# Worked problems in binder design: a minibinder on an Lrp/AsnC ligand-binding domain

The target is an Lrp/AsnC ligand-binding domain-containing protein from Jannaschia, and the sequence shown may be only one domain of it. Proteins of this family are best known as transcription regulators in bacteria and archaea.

Target sequence: MHCVFVQIRCRPGTTYAVADAIVLREIHSELYSTSGEFDLLMKLYIPEGADTGRFINDNLLDIDGIERTFTTITFNTF

The binder is a helical minibinder of 86 residues.

Starting design: SNIAHVAEVLEMFGEPAMLKEVAEKDPEFAKLYEAAKEFVESGGELSEEAKELFKRQYEKYEHATASDPPAMLILFFIAVVMQAAQ

Predicted complex (target, then binder):
């Protein structure tokens, strides 16, 4: 498994509902409220062999209120 | 763009309450923050010294857990810059 961070922008007024939906799906290891362009920061672990983008999209599919996501992958590649 | 994303994250971490929390967790965070600013201002360049700093601090926090929120935030900051500098 490897770790990724996903920033989530929510439609105004929906952030609590989006956060609740994420918690109920048990897909995250950590979830934070943030300010600026995005409303939530999520840390999750990607199973070995899984396509990172597909895994994230499949796990967030049908959550009402998500407008945009941005994924940051952790690499040891300097 | 990747550089624009780093700039956006710099604004997030530049808020006084967040900066205080992460700087109290790790006195070296100021060095990471300044290196990220130089990365943005230079149009995407990290010195070899800055790369070593980011690599060292990544190794320090890569196993951070939910019980240590400031460490998780530092790891996120590091990951954003490292991804952008790839």
């Amino acid at each position: 498994m490897h770790c990724v961070f996903v920033q989530i922008r929510c439609r105004p007024g929906t952030t609590y509902a989006v956060a609740d939906a994420i918690v109920l799906r048990e897909i995250h290891s950590e979830l934070y409220s943030t300010s600026g362009e995005f409303d939530l920061l999520m840390k999750l672990y990607i199973p070995e062999g899984a396509d990172t983008g597909r895994f994230i999209n499949d796990n967030l599919l049908d959550i009402d209120g998500i407008e945009r996501t941005f994924t940051t992958i952790t690499f040891n590649t300097f | 763009s990747n550089i624009a994303h780093v700039a956006e994250v710099l604004e997030m971490f530049g808020e006084p309450a967040m900066l205080k929390e992460v700087a109290e967790k790790d006195p070296e965070f100021a060095k990471l923050y300044e290196a990220a600013k130089e990365f943005v201002e230079s149009g995407g360049e990290l010195s070899e010294e800055a790369k070593e700093l980011f690599k060292r601090q990544y190794e320090k926090y890569e196993h951070a857990t939910a019980s240590d929120p400031p460490a998780m935030l530092i790891l996120f900051f590091i990951a954003v810059v490292m991804q952008a500098a790839q």

The site on the target combines strands and loops. The strands offer F5, Q7, E30, Y32, L41, K43, R68, F70, T71, T72 and I73. The loops offer T34, S35, E37, F38, T74, F75, N76, T77 and F78. Much of this surface is aromatic or otherwise nonpolar, but charged and polar groups sit among the greasy ones.

The binder meets it mainly with its first helix, its fourth helix and its long last helix, helped by nearby loops. Binder H5 and E8 lie near the target's F70 and E37. Binder L46, K51 and F54 gather around the target's F78. On the last helix, binder L75 and F76 reach the target's F5, and F76 also touches Q7 and L41.

The structures and binding effects below are all computed, not measured, and any of them may be mistaken.

In each problem, one or more edits are made to the parent sequence, the best design so far. A candidate replaces the parent only if it is expected to be a stronger binder. Try to answer each question before reading on.

## E8W/K51F

Binder E8, on helix 1, packs against the target's E37, a residue of like charge. Binder K51, on helix 4, lies against the target's F78. What happens when both charged side chains become large aromatic ones?

Prediction: This candidate is expected to be a weaker binder, so the parent sequence stays. The model does not place W8 or F51 reliably, so their new contacts are unknown. Both edits add aromatic bulk, which may fit poorly, but the pair cannot show which one matters.

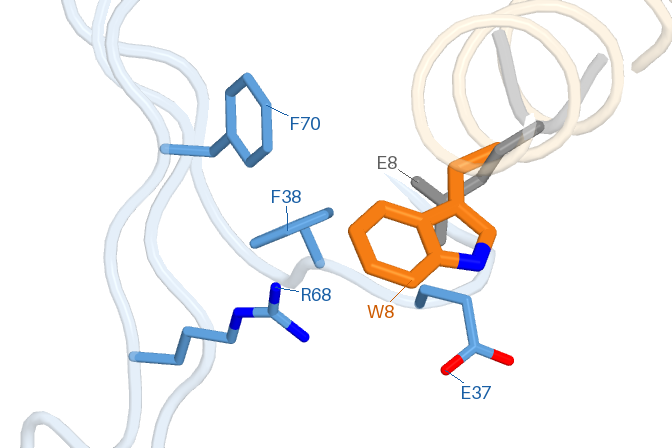
Close-up of E8W, with the old side chain in gray, the new one in orange and the target's E37, F38, R68 and F70 in blue. In every panel, a dashed line is a polar contact in that particular model; the text goes by what most predictions agree on, which may be fewer bonds.

## L46R/F54I/M72L/Q86L

Binder L46, in a loop, and F54, on helix 4, both pack on the target's F78. Binder M72, on helix 5, touches the target's E30, Y32 and K43, while Q86, at the chain's end, rests on F75. Can all four change together?

Prediction: A weaker binder is expected, and the parent sequence is kept. None of the four new side chains has a dependable position. L46R would bring a charge to a place where a nonpolar side chain met an aromatic one, a possible cost, but the other three edits could be responsible instead.

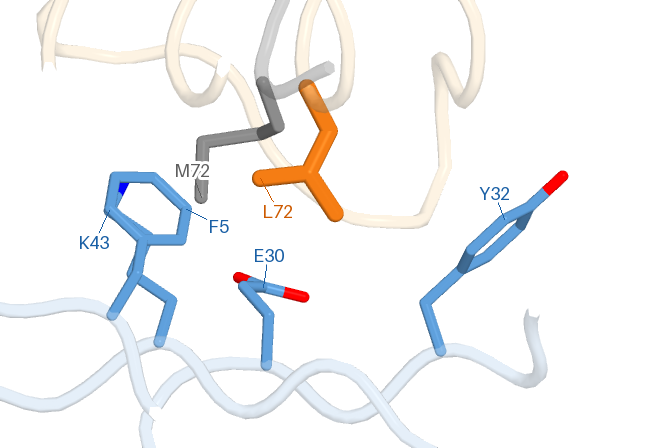
Close-up of M72L, with the target's F5, E30, Y32 and K43.

## L75Q/M82T

Both positions are on helix 5. Binder L75 packs on the target's F5, and M82 packs on F78. Does the interface accept a polar side chain at each?

Prediction: The candidate is expected to bind about as strongly as the parent sequence, which therefore remains. Q75 still packs on the target's F5 and adds a hydrogen bond to K43, while T82 still packs on F78. Retained packing probably explains the even result, with the new hydrogen bond offering no clear gain.

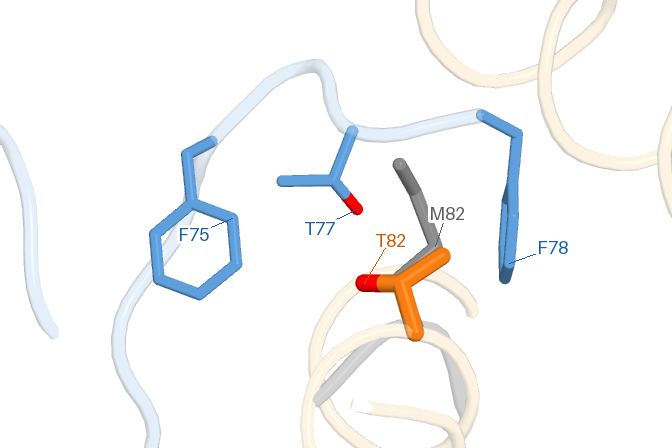
Close-up of M82T, with the target's F75, T77 and F78.

## H5Y/M72W/L75Q/A79D

Binder H5 hydrogen-bonds to the target's Q7 and packs on F70. On helix 5, M72 touches the target's E30, Y32 and K43, L75 packs on F5, and the small A79 packs on T74. What do two larger aromatics, a glutamine and an aspartate do here?

Prediction: This candidate is expected to be a much weaker binder, and the parent sequence stays. No new side chain is placed with confidence. L75Q was tolerated beside M82T, so suspicion falls more naturally on the other three edits, though this candidate cannot separate them.

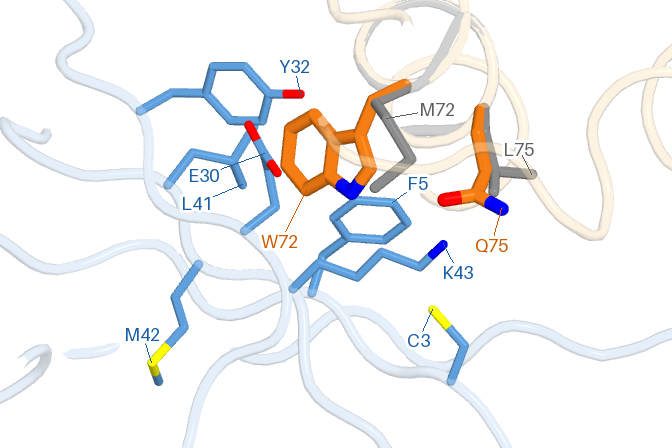
Close-up of M72W and L75Q, laid onto the earlier design's pose, with the target's C3, F5, E30, Y32, L41, M42 and K43.

## E8D/F76I

Binder E8 packs on the target's like-charged E37. Binder F76, on helix 5, packs on the target's F5, Q7 and L41. The first edit keeps the charge on a shorter side chain, and the second replaces an aromatic ring with a branched aliphatic chain. Is either change small enough to pass?

Prediction: The pair is expected to be a weaker binder, leaving the parent sequence in place. The new contacts cannot be read with confidence. Loss of the ring beside the target's F5 is a reasonable suspect, but E8D changes at the same time.

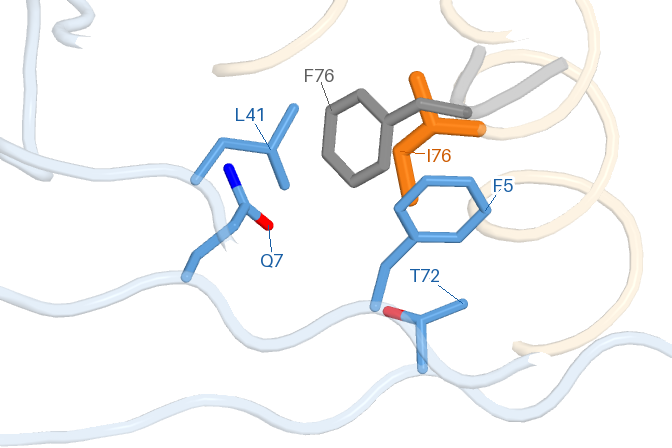
Close-up of F76I, with the target's F5, Q7, L41 and T72.

## E8H/L73V/L75V/F76Y

Binder E8 again starts against the target's E37. On helix 5, L73 makes only slight contact with the target's L41, L75 packs on F5, and F76 packs on F5, Q7 and L41. Here two leucines get shorter and the phenylalanine gains a hydroxyl. How well does the helix cope?

Prediction: Much weaker binding is expected, and the parent sequence carries on. The model offers no trustworthy arrangement for the edited residues. Trimming two nonpolar side chains may cost packing, but four simultaneous edits leave the cause open.

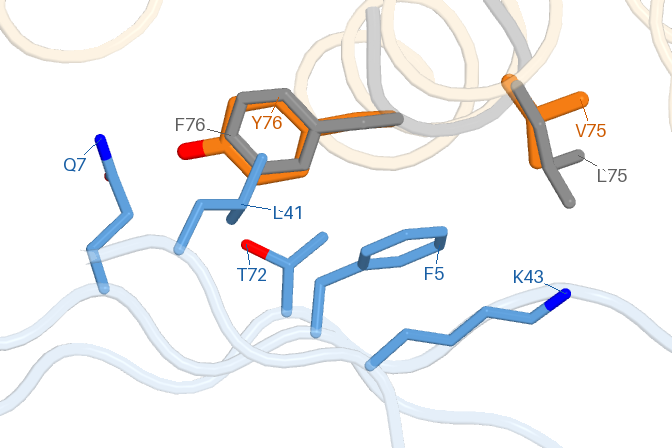
Close-up of F76Y and L75V, with the target's F5, Q7, L41, K43 and T72.

## H5Q/E8Q/M12E/Q86S

Binder H5 hydrogen-bonds to the target's Q7 and packs on F70, E8 packs on E37, M12 packs on T34, and Q86 packs on F75. All four replacements are polar or charged. Does the first helix still hold?

Prediction: The candidate is expected to be about equal to the parent sequence, which is retained. Q5 keeps its packing on the target's F70 but loses the hydrogen bond to Q7. Q8 still packs on E37. E12 has only faint contact with S35, G36 and E37, and S86 is similarly marginal at F75 and F78.

Elsewhere, binder M72 gains packing on the target's L41 and M42. Binder E15 loses its hydrogen bond to S35, L46 its packing on F78, and the backbone of A64 its hydrogen bond to K43. These losses look larger than the gains, so the contacts do not explain the even result.

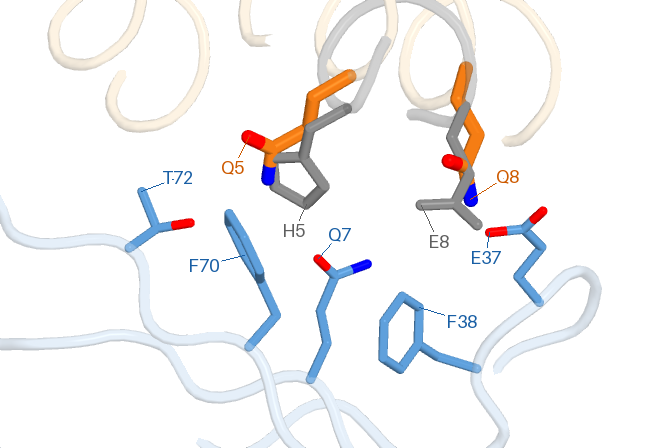
Close-up of H5Q and E8Q, with the target's Q7, E37, F38, F70 and T72.

## A79D

Binder A79 sits on helix 5 and packs its small side chain on the target's T74. What does an aspartate do when it is the only edit?

Prediction: On its own, this edit is expected to give a much weaker binder, so the parent sequence does not change. D79 has no reliable modelled placement. The likely problem is a larger, negatively charged side chain where a small nonpolar one fitted. The result also shows that A79D alone could account for the earlier four-edit candidate that contained it.

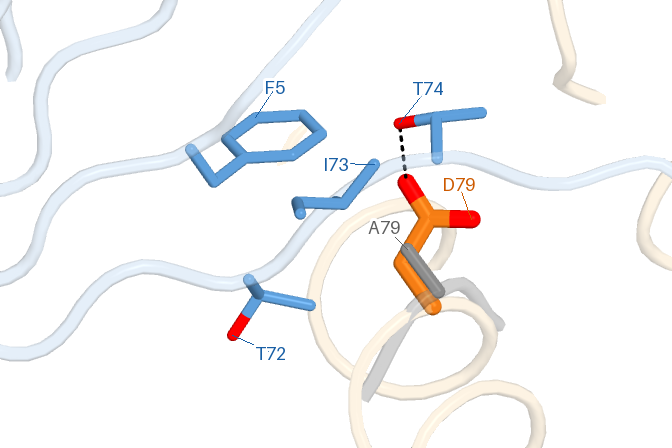
Close-up of A79D, with the target's F5, T72, I73 and T74.

## H5F

Binder H5 touches both a polar partner, the target's Q7, through a hydrogen bond, and an aromatic one, F70, through packing. Would a phenylalanine, well suited to the second, do better overall?

Prediction: A weaker binder is expected, and the parent sequence holds its place. The position of the binder's new F5 is uncertain. Phenylalanine's side chain has nothing polar to offer the target's Q7, and that mismatch probably outweighs any aromatic benefit at F70.

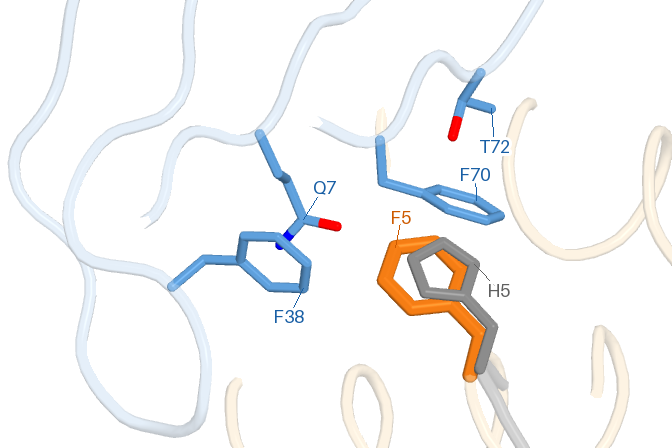
Close-up of H5F, with the target's Q7, F38, F70 and T72.

## H5L/E8K/K51R/A66L

Binder H5 contacts the target's Q7 and F70, E8 packs on E37, K51 packs on F78, and A66, in a loop, packs on E30. E8K reverses a charge, K51R keeps one, and the other two edits bring in leucine. What is the combined effect?

Prediction: The four edits together are expected to make a much weaker binder, and the parent sequence survives again. Their contacts cannot be assigned securely. H5L removes a polar group, as H5F did, which may contribute, but no single edit can be blamed.

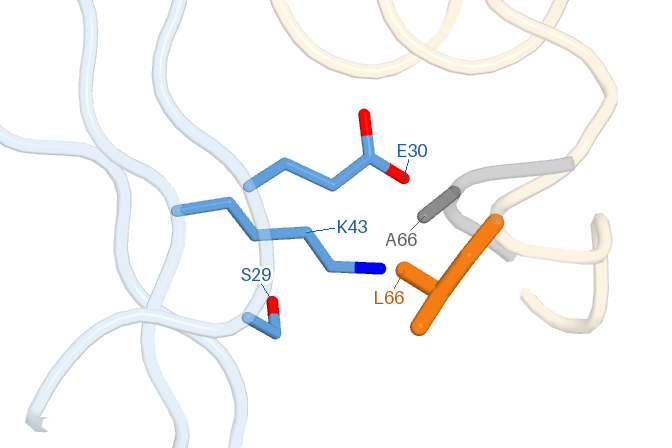
Close-up of A66L, with the target's S29, E30 and K43.

## A66L/Q86L

Binder A66 packs on the target's E30, and Q86 packs on F75. Both lie in loops. Does leucine suit either place?

Prediction: This pair is expected to be a weaker binder, so the parent sequence is unchanged. Neither leucine is confidently positioned. A bulkier nonpolar group beside the charged E30 is one plausible cost. Still, each edit has appeared only in company, so neither is isolated.

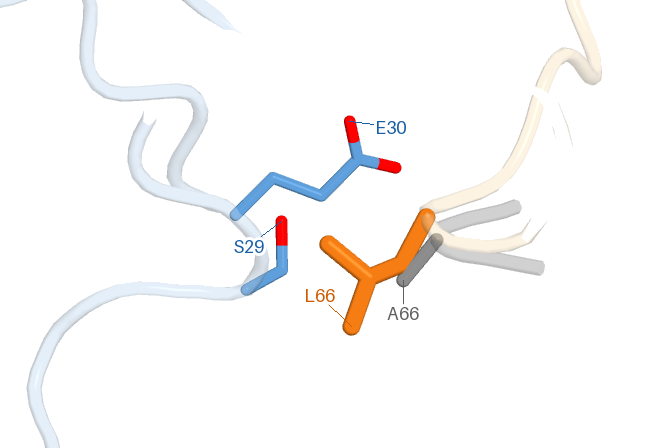
Close-up of A66L, with the target's S29 and E30.

## H5K/A85S

Binder H5 hydrogen-bonds to the target's Q7 and packs on F70. Binder A85, near the end of helix 5, packs on F78. Can lysine do histidine's work, with a serine added at the far end?

Prediction: Binding is expected to be much the same, and the parent sequence remains. K5 keeps both the hydrogen bond to the target's Q7 and the packing on F70, and S85 still packs on F78. Binder M82 gains packing on N76 and T77, and Q86 gains a side-chain hydrogen bond to the backbone of T77. In exchange, E8 no longer packs on E37, and Q83 loses its hydrogen bond to the backbone of T71. Keeping both original contacts at position 5 likely helps maintain the balance.

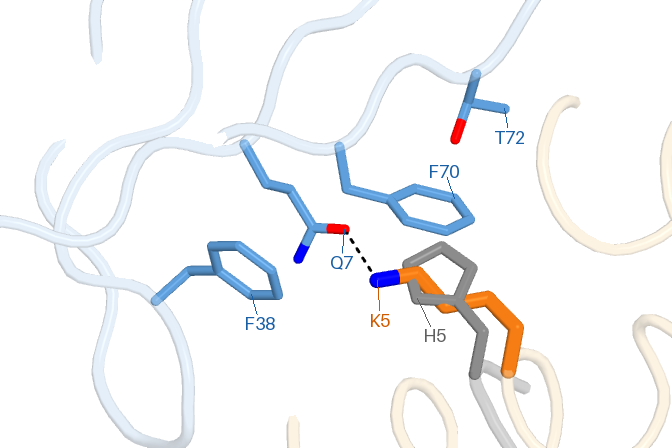
Close-up of H5K, with the target's Q7, F38, F70 and T72.

## E8Q

Binder E8 packs on the target's E37 with like charges close together. Is it enough to remove the binder's charge while keeping nearly the same size?

Prediction: No clear change is expected, so the parent sequence is retained. Q8 packs on the target's E37 and F38. Q86 gains a hydrogen bond to the backbone of T77, while Q83 loses one to the backbone of T71. Easing the like-charge contact seems to matter little, perhaps because the side chain's packing is preserved.

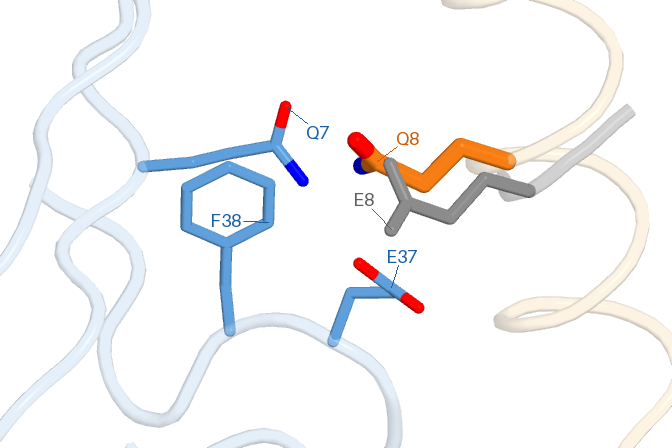
Close-up of E8Q, with the target's Q7, E37 and F38.

## L73F

Binder L73, on helix 5, only grazes the target's L41. What happens if a larger aromatic side chain takes its place?

Prediction: This single edit is expected to give a stronger binder, and it becomes part of the parent sequence. F73 now packs on the target's Y32 and L41. Binder E8 gains a salt bridge with R68, and M72 gains packing on F5 but loses it on E30. Less favorably, E11 comes close to the like-charged E37, and E15 loses its hydrogen bond to S35. The likely reason for the gain is that a bigger nonpolar ring fills more of the space beside an aromatic and an aliphatic residue.

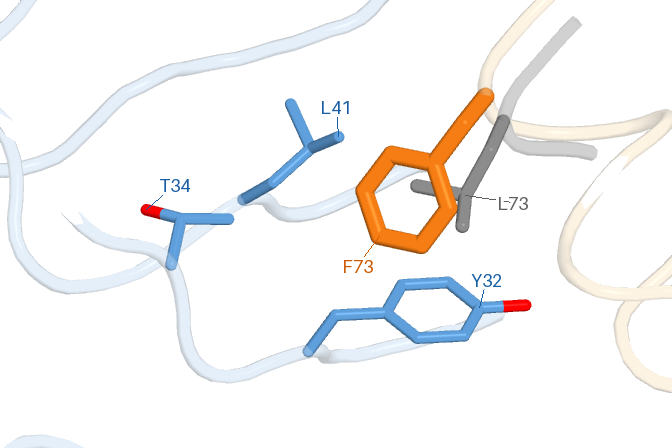
Close-up of L73F, with the target's Y32, T34 and L41.

## V22N/E59K

With F73 in place, the next two edits fall away from the interface. Binder V22, on helix 2, and E59, on helix 4, have no steady contact with the target. Can such edits matter?

Prediction: The candidate is expected to be a stronger binder, and both edits join the parent sequence. N22 and K59 still have no steady target contact. The one listed change is that binder M82 now also packs on the target's T77. That hardly explains the improvement, and the two edits cannot be told apart.

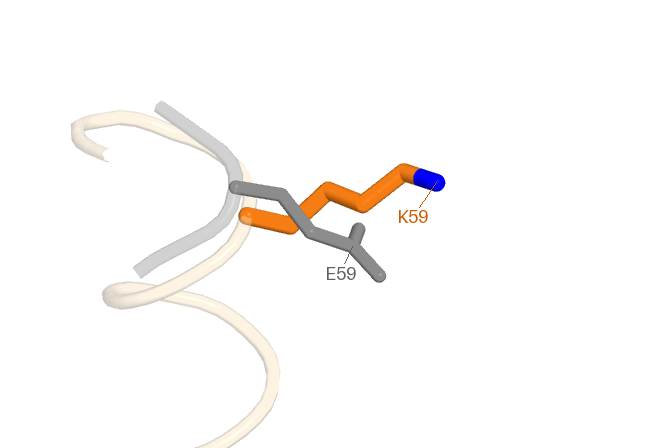
Close-up of E59K, with no target residue near enough to be drawn.

## F76I

Binder F76 still packs on the target's F5, Q7 and L41. The isoleucine seen earlier beside E8D now comes alone, in the updated parent. Does it fare any differently?

Prediction: Alone, it is expected to be a much weaker binder, and the parent sequence stays. The model gives I76 no settled position. Isoleucine is nonpolar but lacks an aromatic ring, so lost ring packing near the target's F5 is the likely reason.

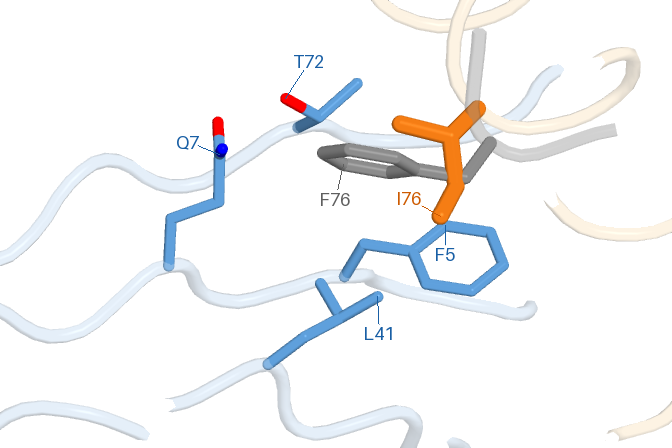
Close-up of F76I, with the target's F5, Q7, L41 and T72.

## E8N/K55R/M72F/V80L

In the current parent, binder E8 packs on the target's E37 and forms a salt bridge with R68. Binder K55 packs on F78, M72 on F5 and Y32, and V80 on T72. After the success of F73, is another phenylalanine on helix 5 welcome in this mix?

Prediction: Much weaker binding is expected, so the parent sequence is kept. Yet F72 touches more of the target than M72 did: F5, E30, Y32, L41 and K43. R55 still packs on F78, L80 still packs on T72, and F73 adds packing on T34.

On the other side, N8 has only slight contact with E37 and no salt bridge with R68. The backbone of A66 loses its hydrogen bond to E30, and M82 its packing on T77. Losing the charge pairing may contribute, but the contacts do not account for so large a drop.

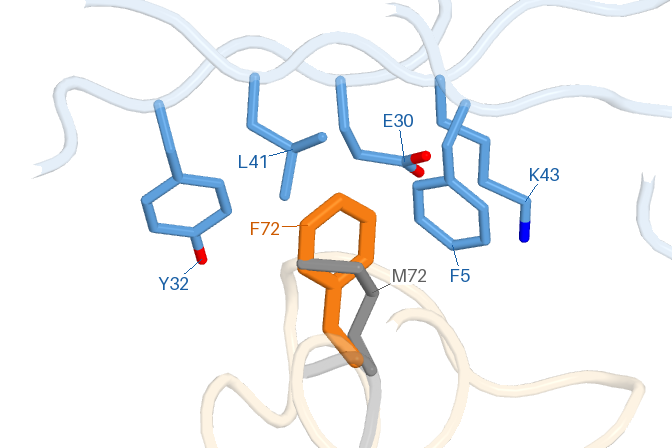
Close-up of M72F, with the target's F5, E30, Y32, L41 and K43.

## L19R/E24A/A30L/A71G

These four edits are on binder helices 2, 3 and 5: L19 and E24 on helix 2, A30 on helix 3 and A71 on helix 5. None has steady contact with the target. What can they change?

Prediction: Together they are expected to make a stronger binder, and all four enter the parent sequence. The new residues do not steadily touch the target either, and no other contact changes. The effect may come through the binder's own fold, but the contacts cannot confirm that or divide the credit.

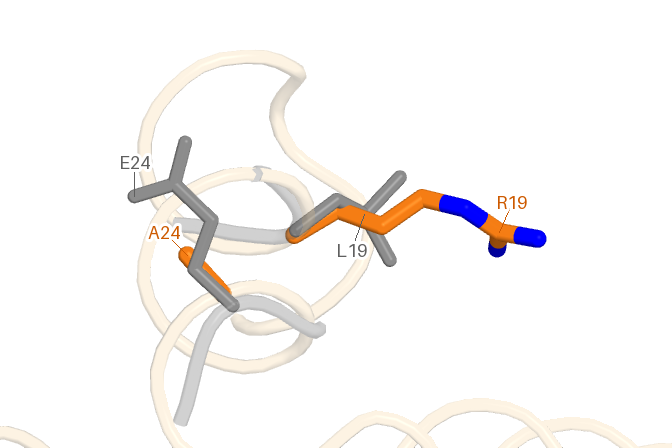
Close-up of L19R and E24A, with no target residue near enough to be drawn.

## A64V

Binder A64 lies in a loop, where its backbone hydrogen-bonds to the target's K43. Does a larger side chain disturb that link?

Prediction: The edit is expected to leave binding about level, so the parent sequence stands. V64 keeps the backbone hydrogen bond to K43, as is plausible when the side chain does not make it. Binder Y58 gains packing on the target's F75, P69 on Y32 and M72 on L41, while the backbone of A66 loses its hydrogen bond to E30.

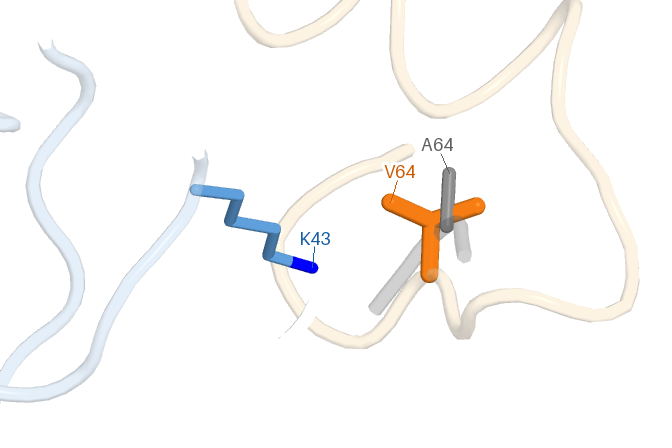
Close-up of A64V, with the target's K43.

## The overall best design

The best design is the parent sequence left after A64V. It carries L73F, V22N/E59K and L19R/E24A/A30L/A71G, and it is expected to be a much stronger binder than the starting design.

Final design: SNIAHVAEVLEMFGEPAMRKENAAKDPEFLKLYEAAKEFVESGGELSEEAKELFKRQYKKYEHATASDPPGMFILFFIAVVMQAAQ

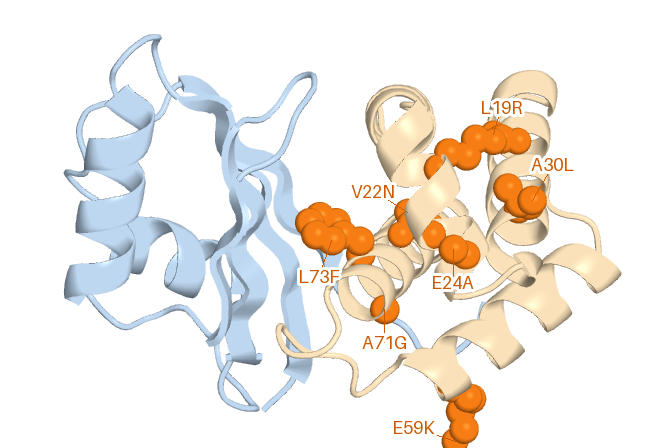
The whole final complex, with the target in pale blue, the binder in pale orange and the side chains that differ from the start as orange spheres.

## What this target wants from a binder

The predictions favor a last helix that presents nonpolar side chains to the target's F5, Y32 and L41. Position 73 gives the clearest gain: phenylalanine, tested alone, improves on leucine. Position 76 favors phenylalanine, since isoleucine alone is much worse. Position 79 favors a small, uncharged residue such as alanine, because aspartate alone is much worse.

At position 5, between the target's Q7 and F70, the predictions favor a polar side chain that can also pack. Histidine serves, and lysine and glutamine hold level in combinations, whereas phenylalanine alone is weaker. Position 8 tolerates glutamine. Its glutamate gains a salt bridge with R68 in the improved design, though how much that matters is not isolated.

Around the target's F78, the final design uses L46, K51, F54, K55, M82 and A85. M82T and A85S each appear in candidates that hold level, so this patch has some freedom. Changes at 46, 51 and 54 appear only in weaker combinations, which makes caution reasonable but proves nothing about each position. The same doubt covers replacements for M72 and leucine at A66. The backbone link from position 64 to K43 persists with valine.

Two broader lessons remain. More contacts do not guarantee stronger predicted binding, as the candidate with M72F shows. And edits away from the interface can accompany predicted gains, even when the contacts do not reveal why.